Researcher: The target is a DUF488 family protein from Streptomyces morookaense, and the binder is a nanobody.

Target sequence: MRTRPFRLRIGRRRTHQQPEEATVAQGQQVRARRVYEDPERGDGTRVLVDRIWPRGLSKEKAALDEWCKAVAPSTALRRWYGHDPEKFAEFGRRYRAELRDAEHTEALRHLRELAGKRTLTLLTSTRECEISAAAVLTDILGD

Starting nanobody: QVQLQESGGGLVQPGGSLRLSCAASGTTLSKFLVGWYRQAPGKERELVASILTPRATLYAESVEGRFTISRDNVKNTLYLQMNSLKPEDTAMYYCRDYFYDSWGQGTQVTVSS

Where does the nanobody sit?

Modeller: Along a strand near the target's N-terminus and against neighbouring helices. Every structure and outcome here is predicted rather than measured. Nanobody numbering is sequential, not an antibody scheme.

Binder R55, T57 and Y59 in CDR2 and framework E61 make backbone-to-backbone hydrogen bonds with target G11, R9, R7 and P5, respectively. Salt bridges join binder R55 to target E130 and binder E61 to target R7. On the helices, binder L52 and T53 lie against target F88, while binder L33 and Y98 meet target A89. Each trial makes swaps in the best design so far, the template.

Researcher: What happens with T53→F and P54→N together in CDR2?

Modeller: Predicted affinity is lower. In the template, T53 rests on target F88 and P54 grazes target D139. The variant has no reliable pose, so its contacts are unknown and neither swap can be singled out.

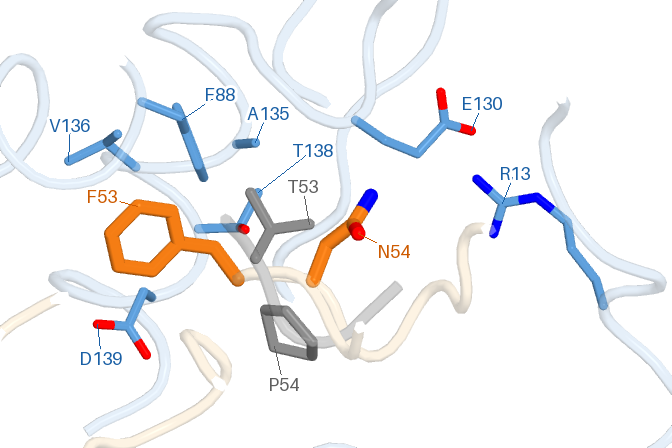
T53→F and P54→N near target F88, E130 and D139, with old side chains gray, new ones orange and target residues blue. These views use one predicted model apiece and draw its polar contacts as dashes; the text counts only contacts that most of the models share.

Researcher: And L58→W, further along CDR2?

Modeller: It underperforms in silico. Leucine nestles among target F6, L8 and P85, a hydrophobic patch. Tryptophan may be too bulky there, though the variant cannot be placed with enough confidence to tell.

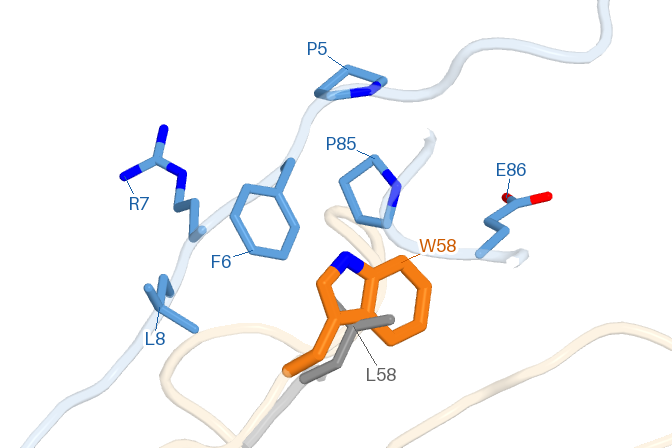
L58→W beside target F6, L8 and P85.

Researcher: What does A56→F do in the same loop?

Modeller: It lowers predicted affinity. Alanine just brushes target L8, R9, I10 and E130, and both its neighbours pair with the target's backbone. No dependable pose emerges with phenylalanine, whose ring might push those backbones apart.

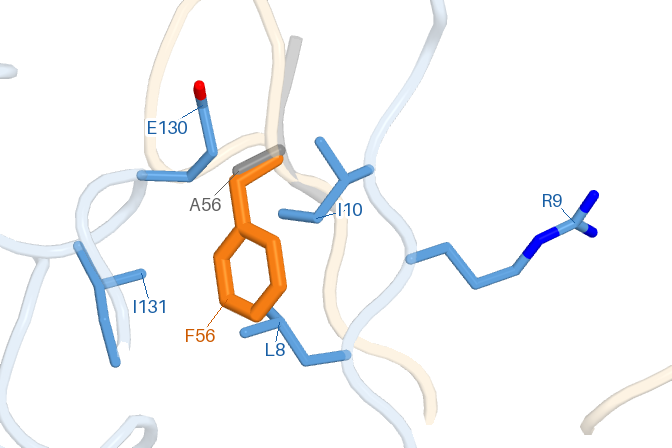
A56→F laid onto the template's pose, near target L8, I10 and E130.

Researcher: How about Y98→Q in CDR3?

Modeller: The variant underperforms the template in silico. Tyrosine lies against target A89 and E90, and with glutamine the binding arrangement is uncertain. A flexible amide probably covers that helix less well than a flat ring.

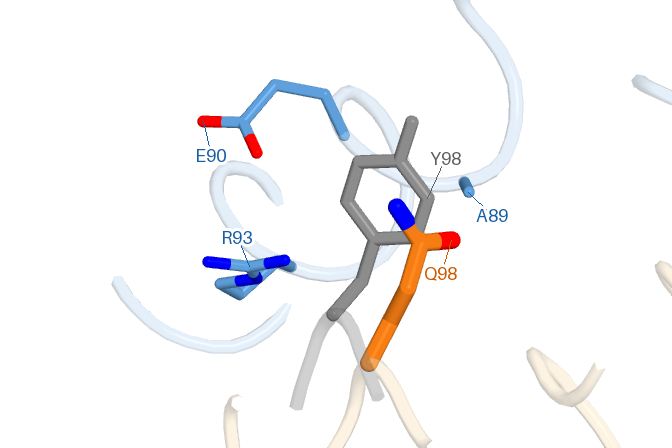
Y98→Q facing target A89, E90 and R93.

Researcher: And Y98→N?

Modeller: Predicted affinity is lower, so the starting design remains the template. Asparagine also removes the ring from target A89 and E90, and has less reach than glutamine. Lost packing is again an inference, since the pose is unreliable.

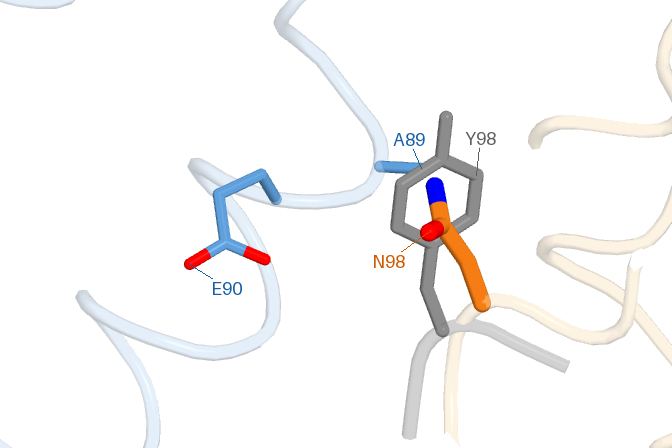
Y98→N facing target A89 and E90.

Researcher: What comes of P54→R in CDR2?

Modeller: Predicted affinity is far higher, and this becomes the template. Proline only grazes target D139, while arginine lightly touches target R13, V30, T138 and D139. The firmer gains lie elsewhere: binder L33 now meets target F88, and binder T53 rests on target A135 and hydrogen-bonds to the backbone of target E130. Removing proline's constraint may let the loop settle, and a positive charge may suit the nearby aspartate, although no salt bridge appears.

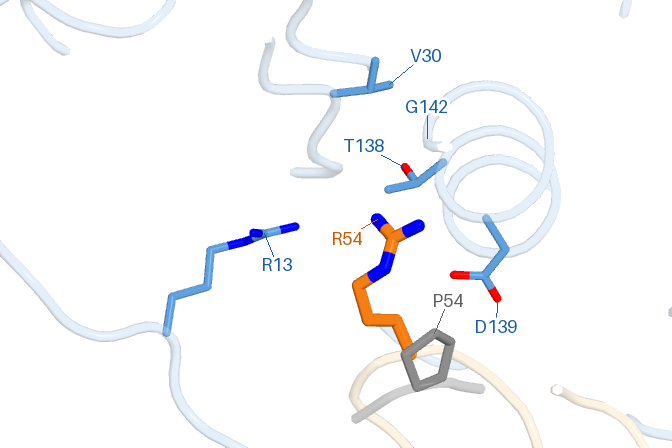
P54→R among target R13, V30, T138 and D139.

Researcher: How does Y98→N fare on this template?

Modeller: It underperforms by a wide margin in silico. Tyrosine here leans on target A89, and the asparagine variant finds no convincing pose. The change in CDR2 apparently does not make the CDR3 ring dispensable.

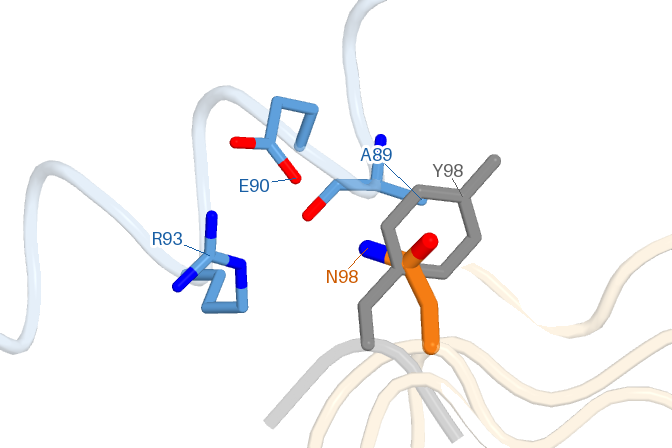
Y98→N near target A89, E90 and R93.

Researcher: What about L33→V in CDR1 with Y59→W in CDR2?

Modeller: Together they give far lower predicted affinity. L33 spans target F88, A89 and G92, while Y59 pairs with the backbone of target R7 and lies against target R9. Valine may fall short of the helix, or tryptophan may crowd the strand. With two swaps and no trustworthy pose, the cause stays open.

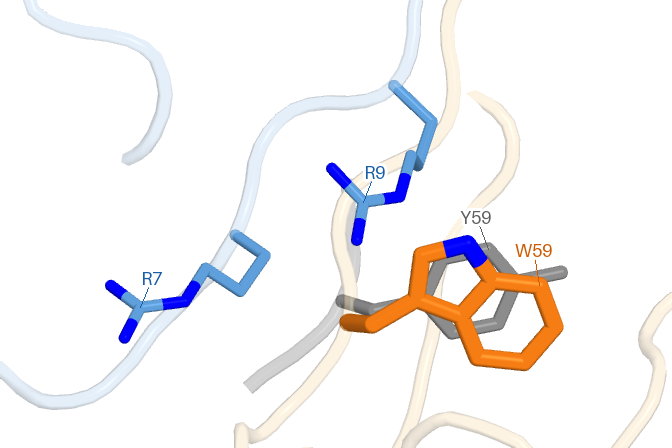
Y59→W alongside target R7 and R9.

Researcher: And F32→P in CDR1?

Modeller: It strongly underperforms in silico. Phenylalanine presses against target D139, whereas proline only skims target R96 and D139. Binder R54 gains contact with target G142, but binder L33 leaves target F88, and binder T53 loses target A135 and its hydrogen bond to the target E130 backbone. Losing the aromatic ring or stiffening CDR1 seems to disturb CDR2 as well.

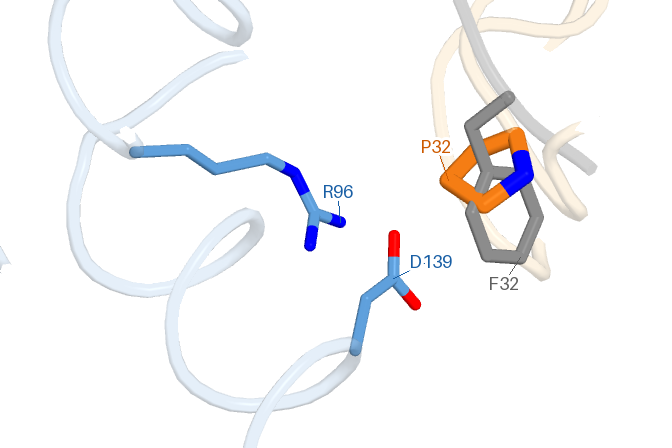
F32→P near target R96 and D139.

Researcher: What do F32→K and L33→M do in that loop?

Modeller: Predicted affinity is much lower. The template has F32 against target D139 and L33 against target F88, A89 and G92. Lysine could in principle pair with the aspartate, and methionine remains hydrophobic, but no credible pose supports either contact. Both are more flexible than the residues they replace, and either could be responsible.

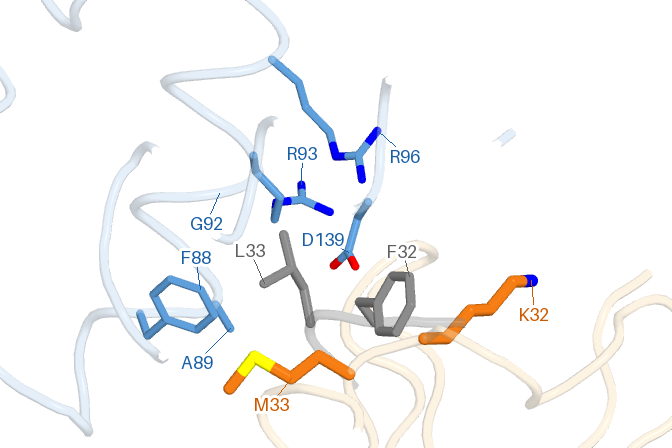
F32→K and L33→M beside target F88, A89, G92 and D139.

Researcher: How does L52→I in CDR2 compare?

Modeller: It falls far below the template in predicted affinity. Leucine sits against target F88, and the isoleucine variant cannot be confidently placed. The two are the same size, but isoleucine branches closer to the backbone, suggesting that shape matters here beyond hydrophobicity.

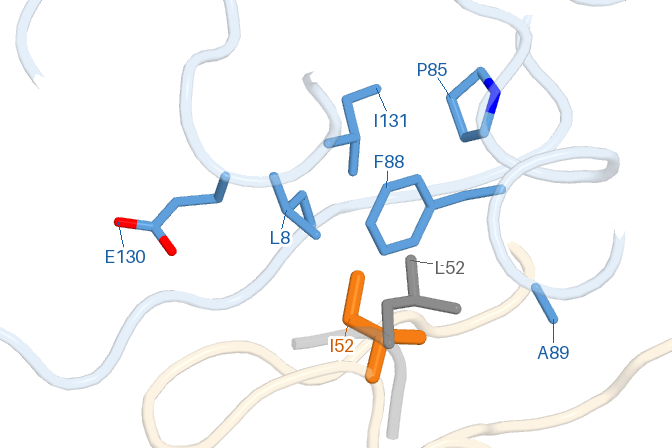
L52→I near target L8, P85 and F88.

Researcher: And the CDR2 pair L58→Y and Y59→F?

Modeller: That pair heavily underperforms in silico, with no dependable pose. One swap brings a larger, more polar side chain to leucine's place among target F6, L8 and P85. The other removes a hydroxyl from the residue lying along target R7 and R9. Crowding at binder position 58 would agree with the tryptophan trial, but that swap is not isolated here.

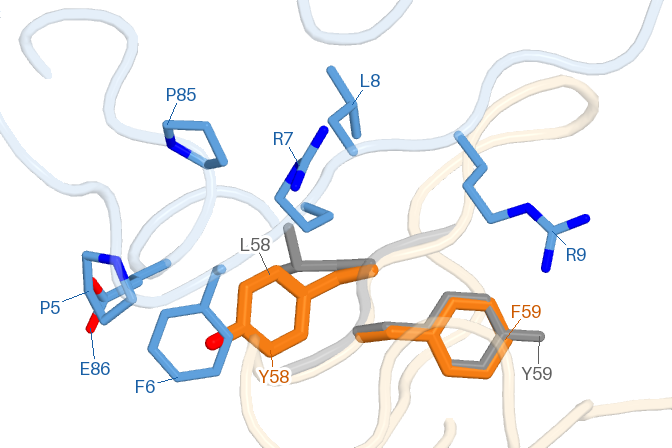
L58→Y and Y59→F laid onto the template's pose, near target F6, R7, L8, R9 and P85.

Researcher: What happens with Y98→W in CDR3?

Modeller: It far outperforms the template in silico and takes its place, carrying R54 forward. Where tyrosine meets target A89, tryptophan covers both A89 and E90. Elsewhere, binder R54 gains a salt bridge with target D139 and a hydrogen bond to the backbone of target T138. Taken with the glutamine and asparagine trials, this suggests that a broad aromatic face helps seat the nanobody on the helix.

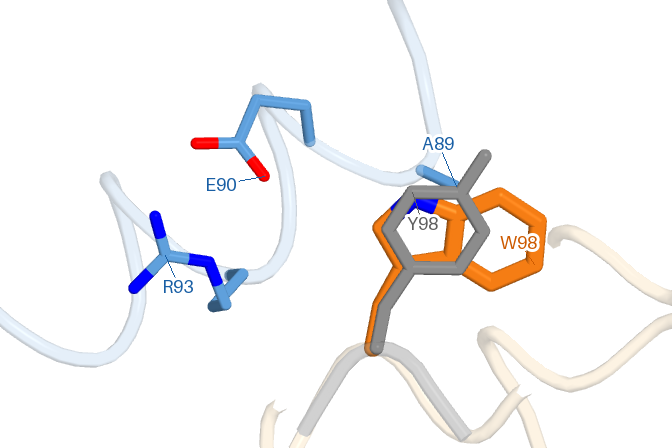
Y98→W facing target A89, E90 and R93.

Researcher: And A56→D in CDR2?

Modeller: Predicted affinity is far lower. Alanine lightly touches target L8, R9, I10, E130 and I131. The variant's pose is unresolved, but aspartate would bring a negative charge near hydrophobic side chains and a glutamate. Since phenylalanine also loses ground here, limited room is a plausible common cause.

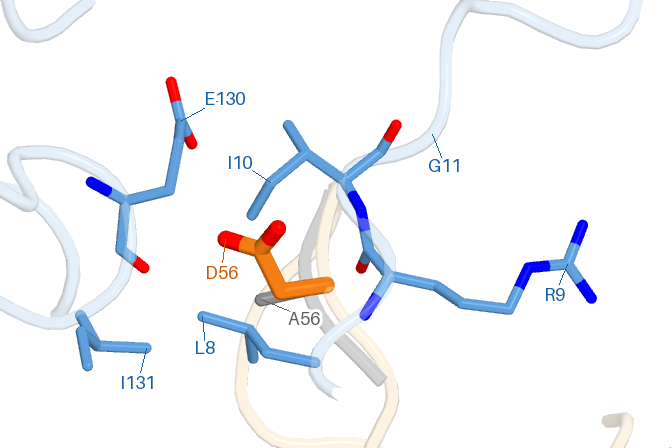
A56→D laid onto the template's pose, near target L8, I10, E130 and I131.

Researcher: What about L52→I combined with T53→A?

Modeller: The combination underperforms severely in silico and gives no reliable pose. Both original residues touch target F88, and T53 also meets target A135 and hydrogen-bonds to the target E130 backbone. Alanine lacks threonine's hydroxyl, but L52→I is already costly alone on the previous template, so alanine's share is unknown.

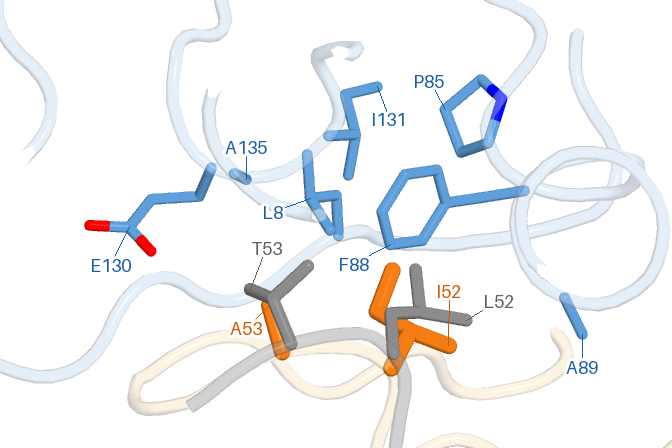
L52→I and T53→A near target F88, E130 and A135.

Researcher: How do R54→K and L58→M fare in CDR2?

Modeller: They leave predicted affinity much lower. Arginine's hydrogen bonds to target T138 and D139, and its salt bridge with the latter, give way to lysine's glancing contact with D139. Methionine keeps target F6 and P85 but trades L8 for E86. Binder K31 gains a salt bridge with target D143, yet binder L33 loses target F88, and binder T53 loses its links to target E130 and A135. Preserving charge and hydrophobicity is evidently not enough, though the two effects cannot be separated.

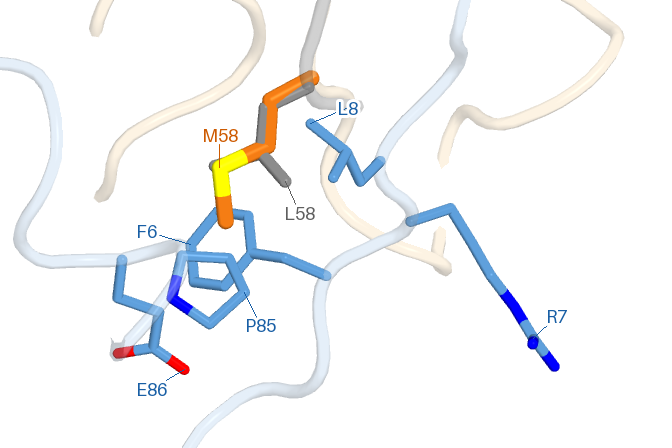
L58→M beside target F6, L8, P85 and E86.

Researcher: And T53→S in CDR2 with F99→L in CDR3?

Modeller: Predicted affinity is higher, and both swaps join the template. Serine gives up threonine's packing against target F88 and A135, keeps the hydrogen bond to the target E130 backbone, and adds one to that glutamate's side chain. Leucine rests on target R96, as phenylalanine does. Binder R55 gains packing with target G11 and a hydrogen bond from its own backbone to target E130, while binder R54 loses its salt bridge with target D139. Closer bonding around the glutamate may explain the gain, but neither swap is tested alone.

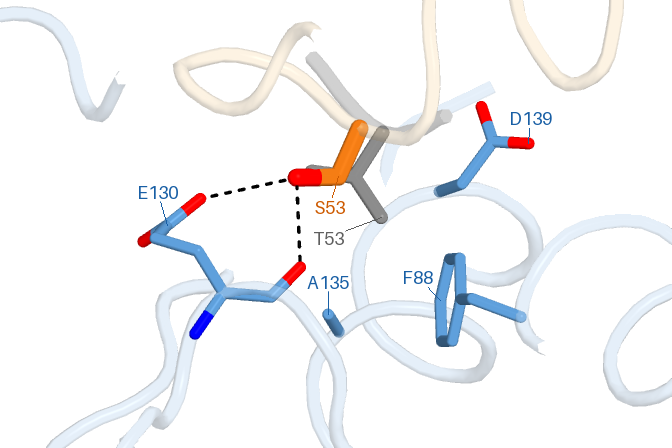
T53→S near target F88, E130, A135 and D139.

Researcher: What does S53→L do?

Modeller: It underperforms sharply in silico. Leucine reaches target F88, V136 and D139 but forfeits serine's hydrogen bonds to target E130. Binder R55 loses its newly gained contacts with target G11 and E130, and binder L33 slips off target G92. Added hydrophobic contact seems a poor exchange for that polar network.

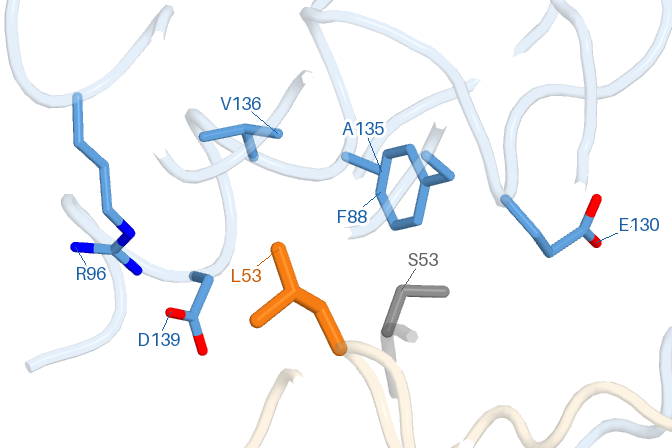
S53→L near target F88, E130, V136 and D139.

Researcher: Which design is best overall?

Modeller: The one carrying T53→S, P54→R, Y98→W and F99→L. Its predicted affinity is far higher than the starting design's, and its interface is modelled with confidence.

Final nanobody: QVQLQESGGGLVQPGGSLRLSCAASGTTLSKFLVGWYRQAPGKERELVASILSRRATLYAESVEGRFTISRDNVKNTLYLQMNSLKPEDTAMYYCRDWLYDSWGQGTQVTVSS

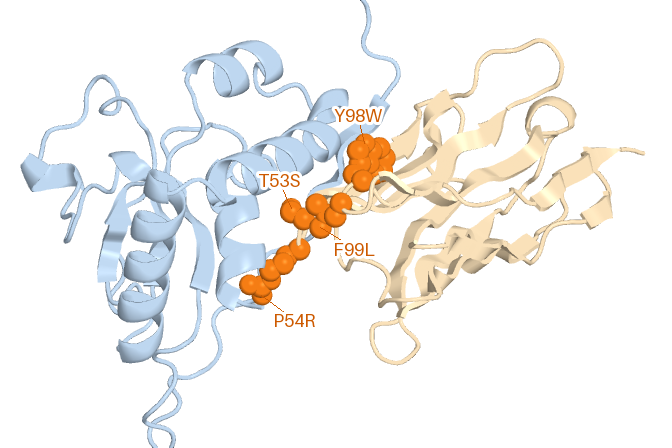
The whole final complex, with the target pale blue, the binder pale orange and side chains that differ from the start as orange spheres.

Researcher: So what does this target want from a binder?

Modeller: The predictions favor backbone pairing through binder R55, T57, Y59 and E61, flanked by salt bridges to target E130 and R7. Within that stretch, they favor a small alanine at binder position 56 and leucine at 58 against target F6, L8 and P85.

On the helices, they favor keeping binder F32 against target D139, and binder L33 and L52 around target F88. Binder position 98 does best with a broad aromatic, tryptophan, over target A89 and E90. Arginine is preferred at binder position 54, though its salt bridge appears dispensable. At 53, a small hydroxyl-bearing residue bonded to target E130 is favored, with serine's advantage seen only alongside binder L99.

They argue against bulk or negative charge at binder position 56, large rings at 58, amides at 98, proline at 32, isoleucine at 52 and large hydrophobic side chains at 53. Even conservative swaps can sharply lower predicted affinity, so each is best judged by what it does to neighbouring contacts as well as its own.